The target is a DSBA-like thioredoxin domain-containing protein from Kitasatospora, or possibly one domain of it. The site is mostly helical, running from target Thr107 to Ile128 through a loop at Gly112 and Arg113, with Tyr54 alongside.

Target sequence: MSDSPLPRVEFWCDLLCPDCRTSLDDLHALRARFGEALTIELRHFPLEKHKYAYPAAEAAAEAFEQGRGWEFAEALLARLEDVERGGAQALVEIAGSVGLDADEVDTALIDGRHMLLVDSDVAEGRAIGVKGTPTYVVAGKRLDGGQSQDGLFDRIVELLGG

The starting design, a 72-residue minibinder, meets this site with two helices.

Starting sequence: NSYAEFVRRLFEVLRRLQKEARAEYKAALARAKSLEEKYEAQERYMKKVGRLREAAFRKEDEGELFRAFASV

Structure prediction before any mutation:
Amino acid sequence: MSDSPLPRVEFWCDLLCPDCRTSLDDLHALRARFGEALTIELRHFPLEKHKYAYPAAEAAAEAFEQGRGWEFAEALLARLEDVERGGAQALVEIAGSVGLDADEVDTALIDGRHMLLVDSDVAEGRAIGVKGTPTYVVAGKRLDGGQSQDGLFDRIVELLGG
Amino acid sequence: NSYAEFVRRLFEVLRRLQKEARAEYKAALARAKSLEEKYEAQERYMKKVGRLREAAFRKEDEGELFRAFASV
């Protein structure tokens, strides 16, 4: 007997976006509700209005490669004002604070190894209609997120089968 | 949806090409005997990355035309 697909959420995110920081509470609640079966994928959508959002996405891609991607993303969102003031140096300092190889994060920003990964997410996001952050994609449905979206969490839970 | 699939496949190719270029760059760094050789290797690599990015932006902007031709 075939089972339902495992629950999966795409979280389209600009790591300098305060609304994405606020959404962390919902992500934690989803993980608590669905447990280890839930996959939450961070999809990069750095907005041009945030000067350092693109390098922040590159640093996060490196953090995922090092196996501490969500720890880095959450620490970065919690300290996004530090990055607005300090740029790439602040990204490297945050990487160190969560146990990453911070020198390798700095090297990744210099050699651009993750640029095409970030560009790919942005292009795909545009192709499916993502226009701002945060945006959720659940079961093929795009849900625009933001501070004033009542009932958004309940809709995500419903689409996940729960 | 078919456009999103086109975009996905395009970047799969471009990222593979960058991975190959980065492997070549790392090998060139390992063989380099001078700072000048290291800088030359970095310059070749960064130029290739730049051309891959330019190709991605051009193809994204021309996606409807490219989609029409690719369906032939």

All structures and binding outcomes here are computer predictions, not measurements. Each mutant is compared with the parent, the best design so far. Substitutions are always in the binder, and the contact partners named belong to the target.

## Mutant 1

Problem: Met46, in binder helix 2, packs against target Asp111. What does Met46Arg do?

Solution: It is predicted to weaken binding greatly, and the parent stays. Arg46 only grazes Ile110, and binder Glu60 loses its salt bridge to Arg126. A nearby acid evidently does not guarantee arginine a partner.

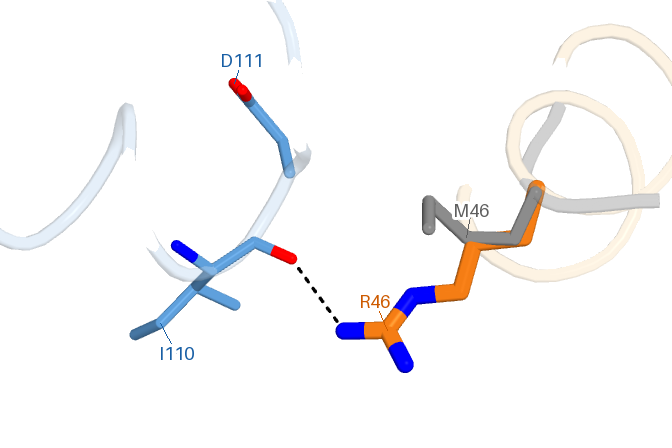
Met46Arg near Ile110 and Asp111, with the old side chain gray, the new one orange and target residues blue. In every panel, a dashed line is a polar contact in that particular model; only those that persist from model to model count as bonds in the text.

## Mutant 2

Problem: Binder Arg8, Arg22 and Glu60 form salt bridges with target Glu124, Asp111 and Arg126, respectively. How does Arg8Tyr/Arg22Lys/Glu60Ala fare?

Solution: Predicted binding is far weaker, and the mutant cannot be placed reliably. Lost charge pairing may contribute, but no substitution can be singled out.

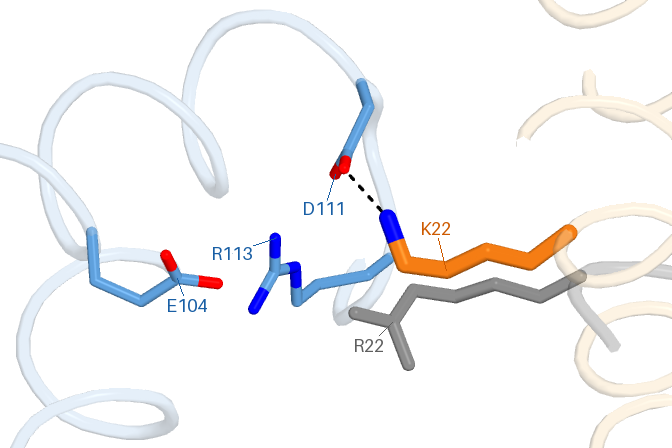
Arg22Lys with target Glu104, Asp111 and Arg113.

## Mutant 3

Problem: Phe11, in binder helix 1, lies against target Leu116, Asp119, Ser120 and Ala123. Met46 touches Asp111, while Phe57 has no steady partner. What follows from Phe11Ile/Met46Lys/Phe57Lys?

Solution: The trio is predicted to weaken binding sharply, leaving its position uncertain. Losing the broad Phe11 ring is one possible cause.

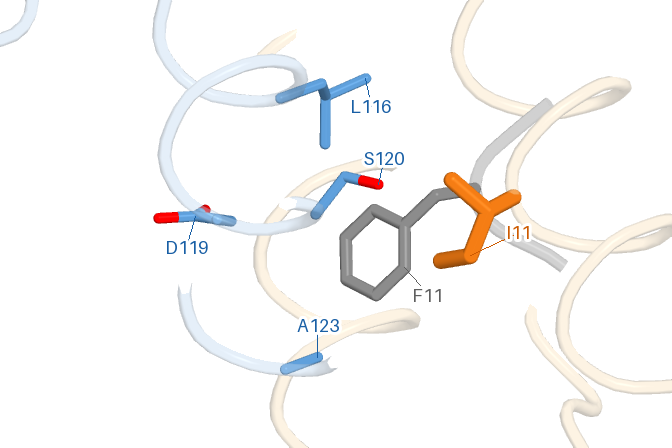
Phe11Ile with target Leu116, Asp119, Ser120 and Ala123.

## Mutant 4

Problem: Tyr45, in binder helix 2, rests on target Asp111 and hydrogen-bonds to its backbone. What is the effect of Tyr45Arg?

Solution: Much weaker binding is predicted, with no dependable arrangement of the complex. A flexible, charged chain may be a poor substitute for a flat ring here.

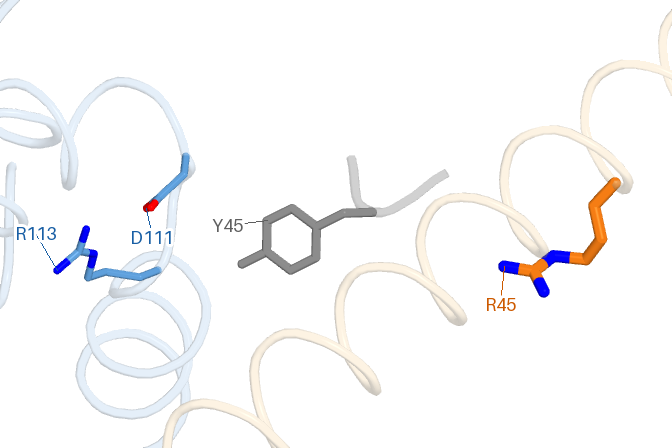
Tyr45Arg laid onto the parent's pose, near target Asp111 and Arg113.

## Mutant 5

Problem: Binder Tyr3 touches target Ala127, Leu14 brushes Leu116, and Tyr45 sits on Asp111. What happens with Tyr3Phe/Leu14Tyr/Tyr45Leu?

Solution: Together they are predicted to weaken binding severely, and no trustworthy pose emerges. Removing the ring at 45 or crowding position 14 could each contribute.

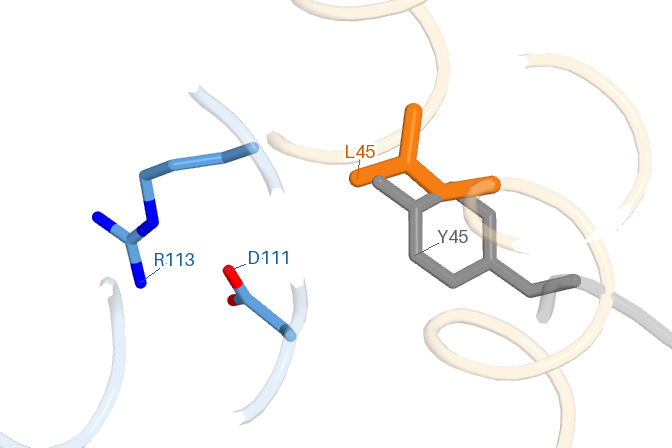
Tyr45Leu beside target Asp111 and Arg113.

## Mutant 6

Problem: Binder Tyr3, Phe11 and Leu14 line helix 1, facing the target from Ala127 to Leu116. How does Tyr3Phe/Phe11Thr/Leu14Asn compare?

Solution: Predicted binding drops steeply, and the placement is unreliable. Small polar residues at 11 and 14 probably strip away packing surface, though the effects cannot be separated.

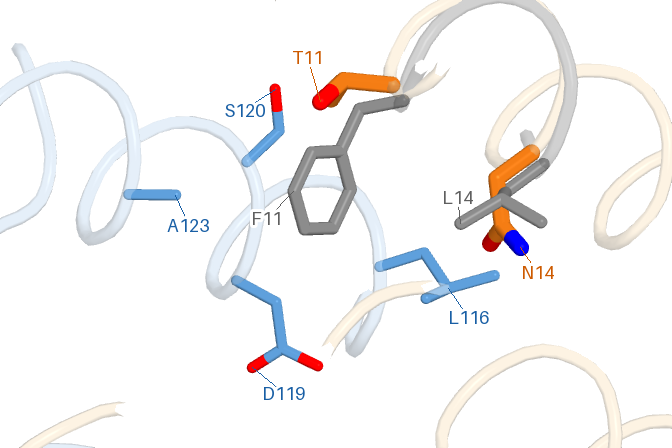
Phe11Thr and Leu14Asn laid onto the parent's pose, with target Leu116, Asp119, Ser120 and Ala123.

## Mutant 7

Problem: Binder Phe11 spans the target helix from Leu116 to Ala123. What does Phe11Pro do?

Solution: Proline is predicted to weaken binding greatly, with no well-defined complex. It removes the ring and, lacking a backbone NH, may also distort helix 1.

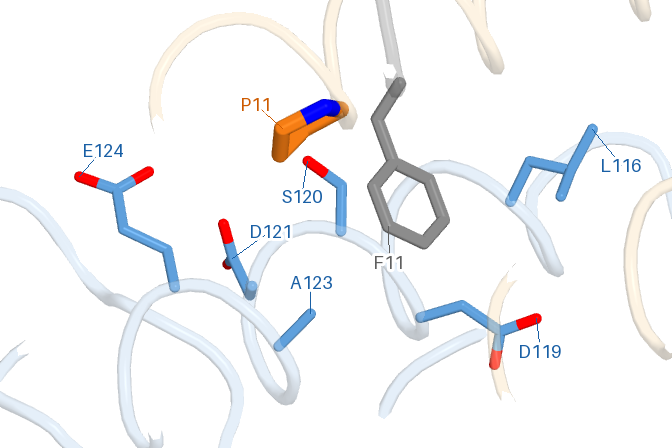
Phe11Pro laid onto the parent's pose, near target Leu116, Asp119, Ser120 and Ala123.

## Mutant 8

Problem: Binder Leu14 makes only glancing contact with target Leu116. What comes of Leu14Ile?

Solution: The swap is predicted to weaken binding substantially. Ile14 packs against Leu116 and binder Arg15 gains a hydrogen bond to Ser120, but Phe11 loses Leu116, Gln18 loses Arg113 and Glu60 loses Ala123. Isoleucine branches close to the backbone, which may disturb how the helices sit.

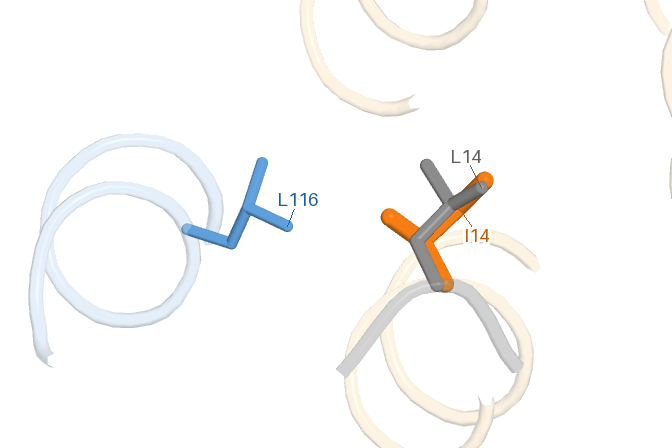
Leu14Ile next to target Leu116.

## Mutant 9

Problem: Binder Tyr45 lies on target Asp111 and bonds to its backbone. How does Tyr45Lys fare?

Solution: Binding is predicted to be far weaker, and the pose is uncertain. As with arginine, positive charge seems unable to replace the ring, perhaps because target Arg113 is also nearby.

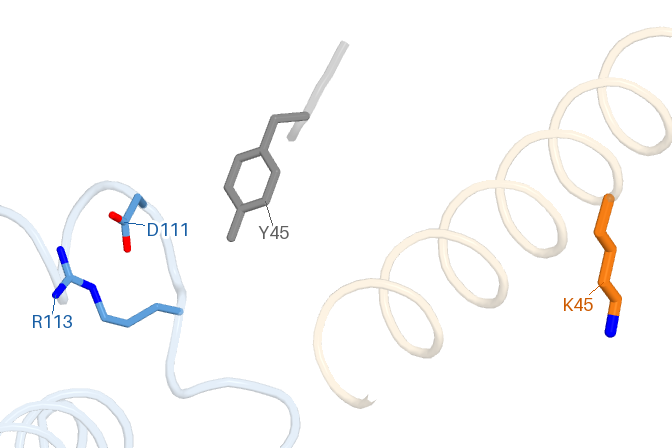
Tyr45Lys laid onto the parent's pose, near target Asp111 and Arg113.

## Mutant 10

Problem: Binder Phe11 covers target Leu116, Asp119, Ser120 and Ala123. What changes with Phe11His?

Solution: Histidine is predicted to weaken binding markedly. It keeps Asp119 and Ser120 but misses Leu116 and Ala123. Binder Arg15 gains a hydrogen bond to Ser120, while Glu60 loses its Arg126 salt bridge. A smaller, more polar ring probably covers this patch too poorly.

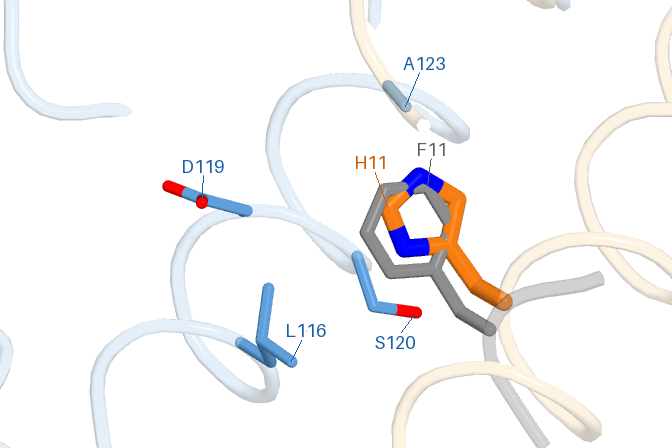
Phe11His with target Leu116, Asp119, Ser120 and Ala123.

## Mutant 11

Problem: Ala4, early in binder helix 1, scarcely reaches target Ala127 and Ile128. What does Ala4Leu do?

Solution: It is predicted to strengthen binding, and this mutant becomes the parent. Leu4 nestles against Glu124, Ala127 and Ile128, likely filling a largely nonpolar space that alanine leaves open.

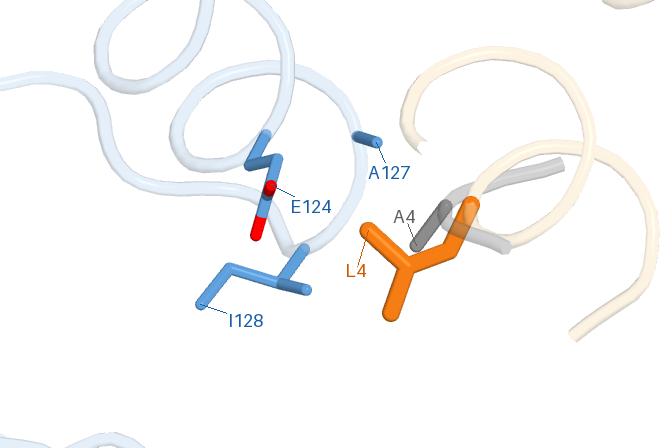
Ala4Leu with target Glu124, Ala127 and Ile128.

## Mutant 12

Problem: Val7, in binder helix 1, packs against target Ala123 and Glu124. What follows from Val7Tyr?

Solution: Weaker binding is predicted, so valine stays. Tyr7 finds no steady partner, binder Tyr3 loses Ala127, and Glu60 loses Ala123. The ring is probably too bulky where the helices approach closely.

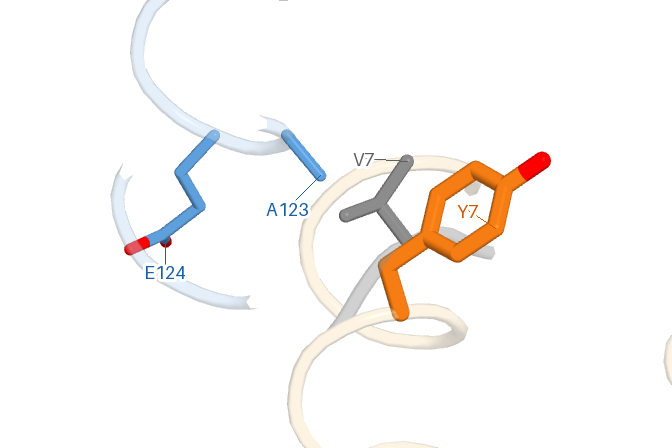
Val7Tyr near target Ala123 and Glu124.

## Mutant 13

Problem: Arg53, in binder helix 2, hydrogen-bonds to target Tyr54, forms a salt bridge with Asp119 and lies along Met115 and Leu116. How does Arg53Met compare?

Solution: Methionine is predicted to weaken binding greatly. It keeps the packing but neither polar interaction, suggesting that arginine's charged tip is what matters.

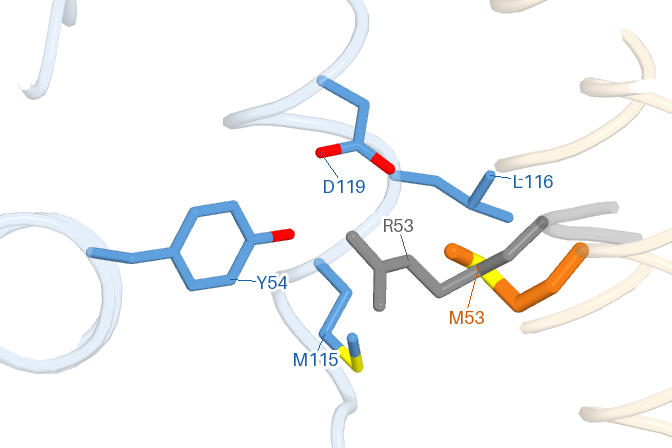
Arg53Met with target Tyr54, Met115, Leu116 and Asp119.

## Mutant 14

Problem: Gln18, in binder helix 1, hydrogen-bonds to the backbone of target Gly112 and touches Arg113 and Leu116. What happens with Gln18Ala?

Solution: The substitution is predicted to weaken binding. Ala18 just skims Leu116, the binder shifts, and its Glu60 leaves Ala123. Glutamine's reach probably helps seat the helix.

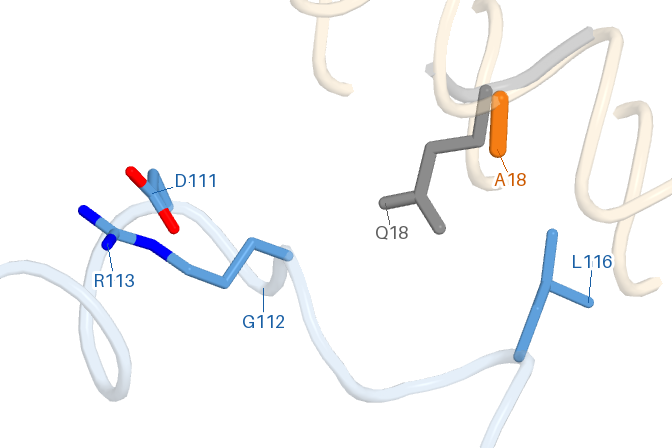
Gln18Ala near target Gly112, Arg113 and Leu116.

## Mutant 15

Problem: Binder Met46 still rests on target Asp111. What does Met46Arg do in the parent carrying Leu4?

Solution: Here it is predicted to strengthen binding, and it is carried forward. Arg46 packs against Asp111 and hydrogen-bonds to the Ile110 backbone. Binder Asn1 gains a hydrogen bond to the Ala127 backbone. Gln18 moves its hydrogen bond from Gly112 to the Arg113 backbone while losing its packing there, and Arg22 trades Asp111 for target Glu65.

Only Leu4 distinguishes this design from mutant 1. It may settle the binder where arginine can engage, although the contacts do not show how.

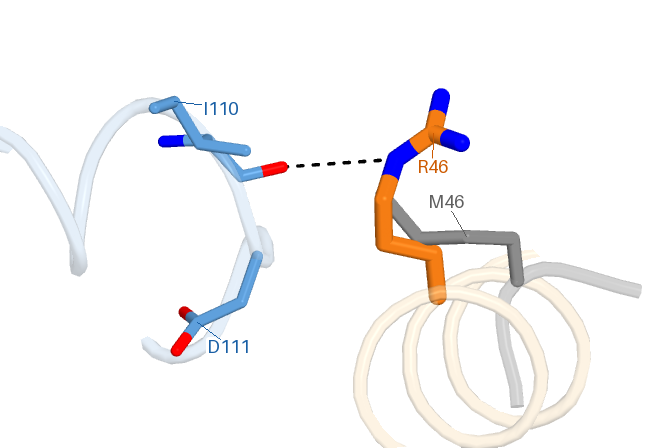
Met46Arg with target Ile110 and Asp111.

## Mutant 16

Problem: Binder Arg22 pairs with target Glu65 but sits near the like-charged Arg113. Gln42 brushes Thr107, Ile110 and Asp111, and Tyr45 now packs against Asp111 and Arg113. How does Arg22Phe/Gln42Met/Tyr45Phe fare?

Solution: Stronger binding is predicted, and all three substitutions are kept. Phe22 lies against Arg113, Met42 against Ile110 and Asp111, and Phe45 preserves the ring's contacts. Binder Val49 gains Met115, while Gln18 loses its hydrogen bond to Arg113. Relieved repulsion and added packing are plausible causes, but no substitution can claim the credit alone.

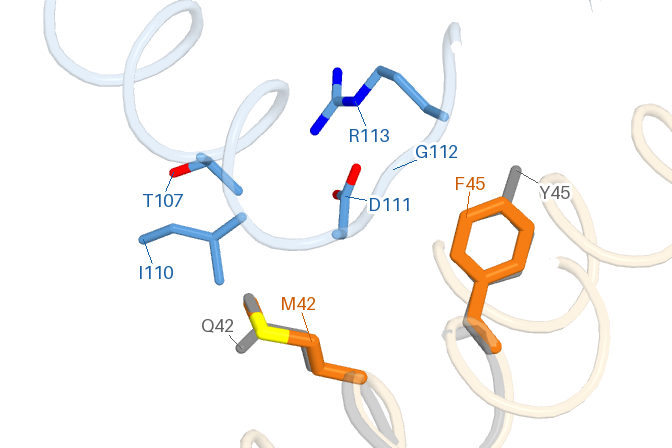
Tyr45Phe and Gln42Met near target Ile110, Asp111 and Arg113.

## What the predictions favor

The best design carries Ala4Leu/Arg22Phe/Gln42Met/Tyr45Phe/Met46Arg. It has a confidently modelled interface and is predicted to bind much more strongly than the starting design.

Final sequence: NSYLEFVRRLFEVLRRLQKEAFAEYKAALARAKSLEEKYEAMERFRKKVGRLREAAFRKEDEGELFRAFASV

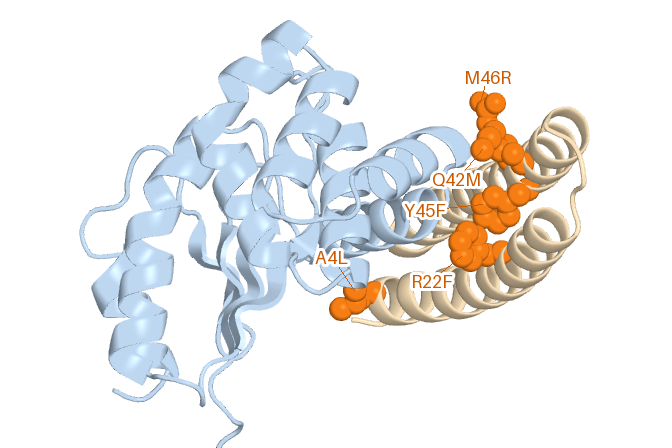
The final complex, with the target pale blue, the binder pale orange and side chains that differ from the start as orange spheres.

Along the target helix from Leu116 to Ile128, the predictions favor closely fitted nonpolar side chains: leucine at binder position 4, compact valine at 7, phenylalanine at 11 and leucine at 14. They also favor Arg53 for target Tyr54 and Asp119, and the reach of Gln18 toward Leu116. Binder Arg8 keeps its salt bridge with Glu124, though it is never tested alone.

Around target Ile110 to Arg113, they favor an aromatic ring at binder position 45 and, with Leu4 present, arginine at 46. Phe22 and Met42 are supported only as a group with Phe45, and binder Tyr25 adds a hydrogen bond to Asp111 in the final model.

The predictions argue against a bulky ring at 7, histidine or proline at 11, isoleucine at 14, alanine at 18, positive charge at 45 and loss of the charged tip at 53.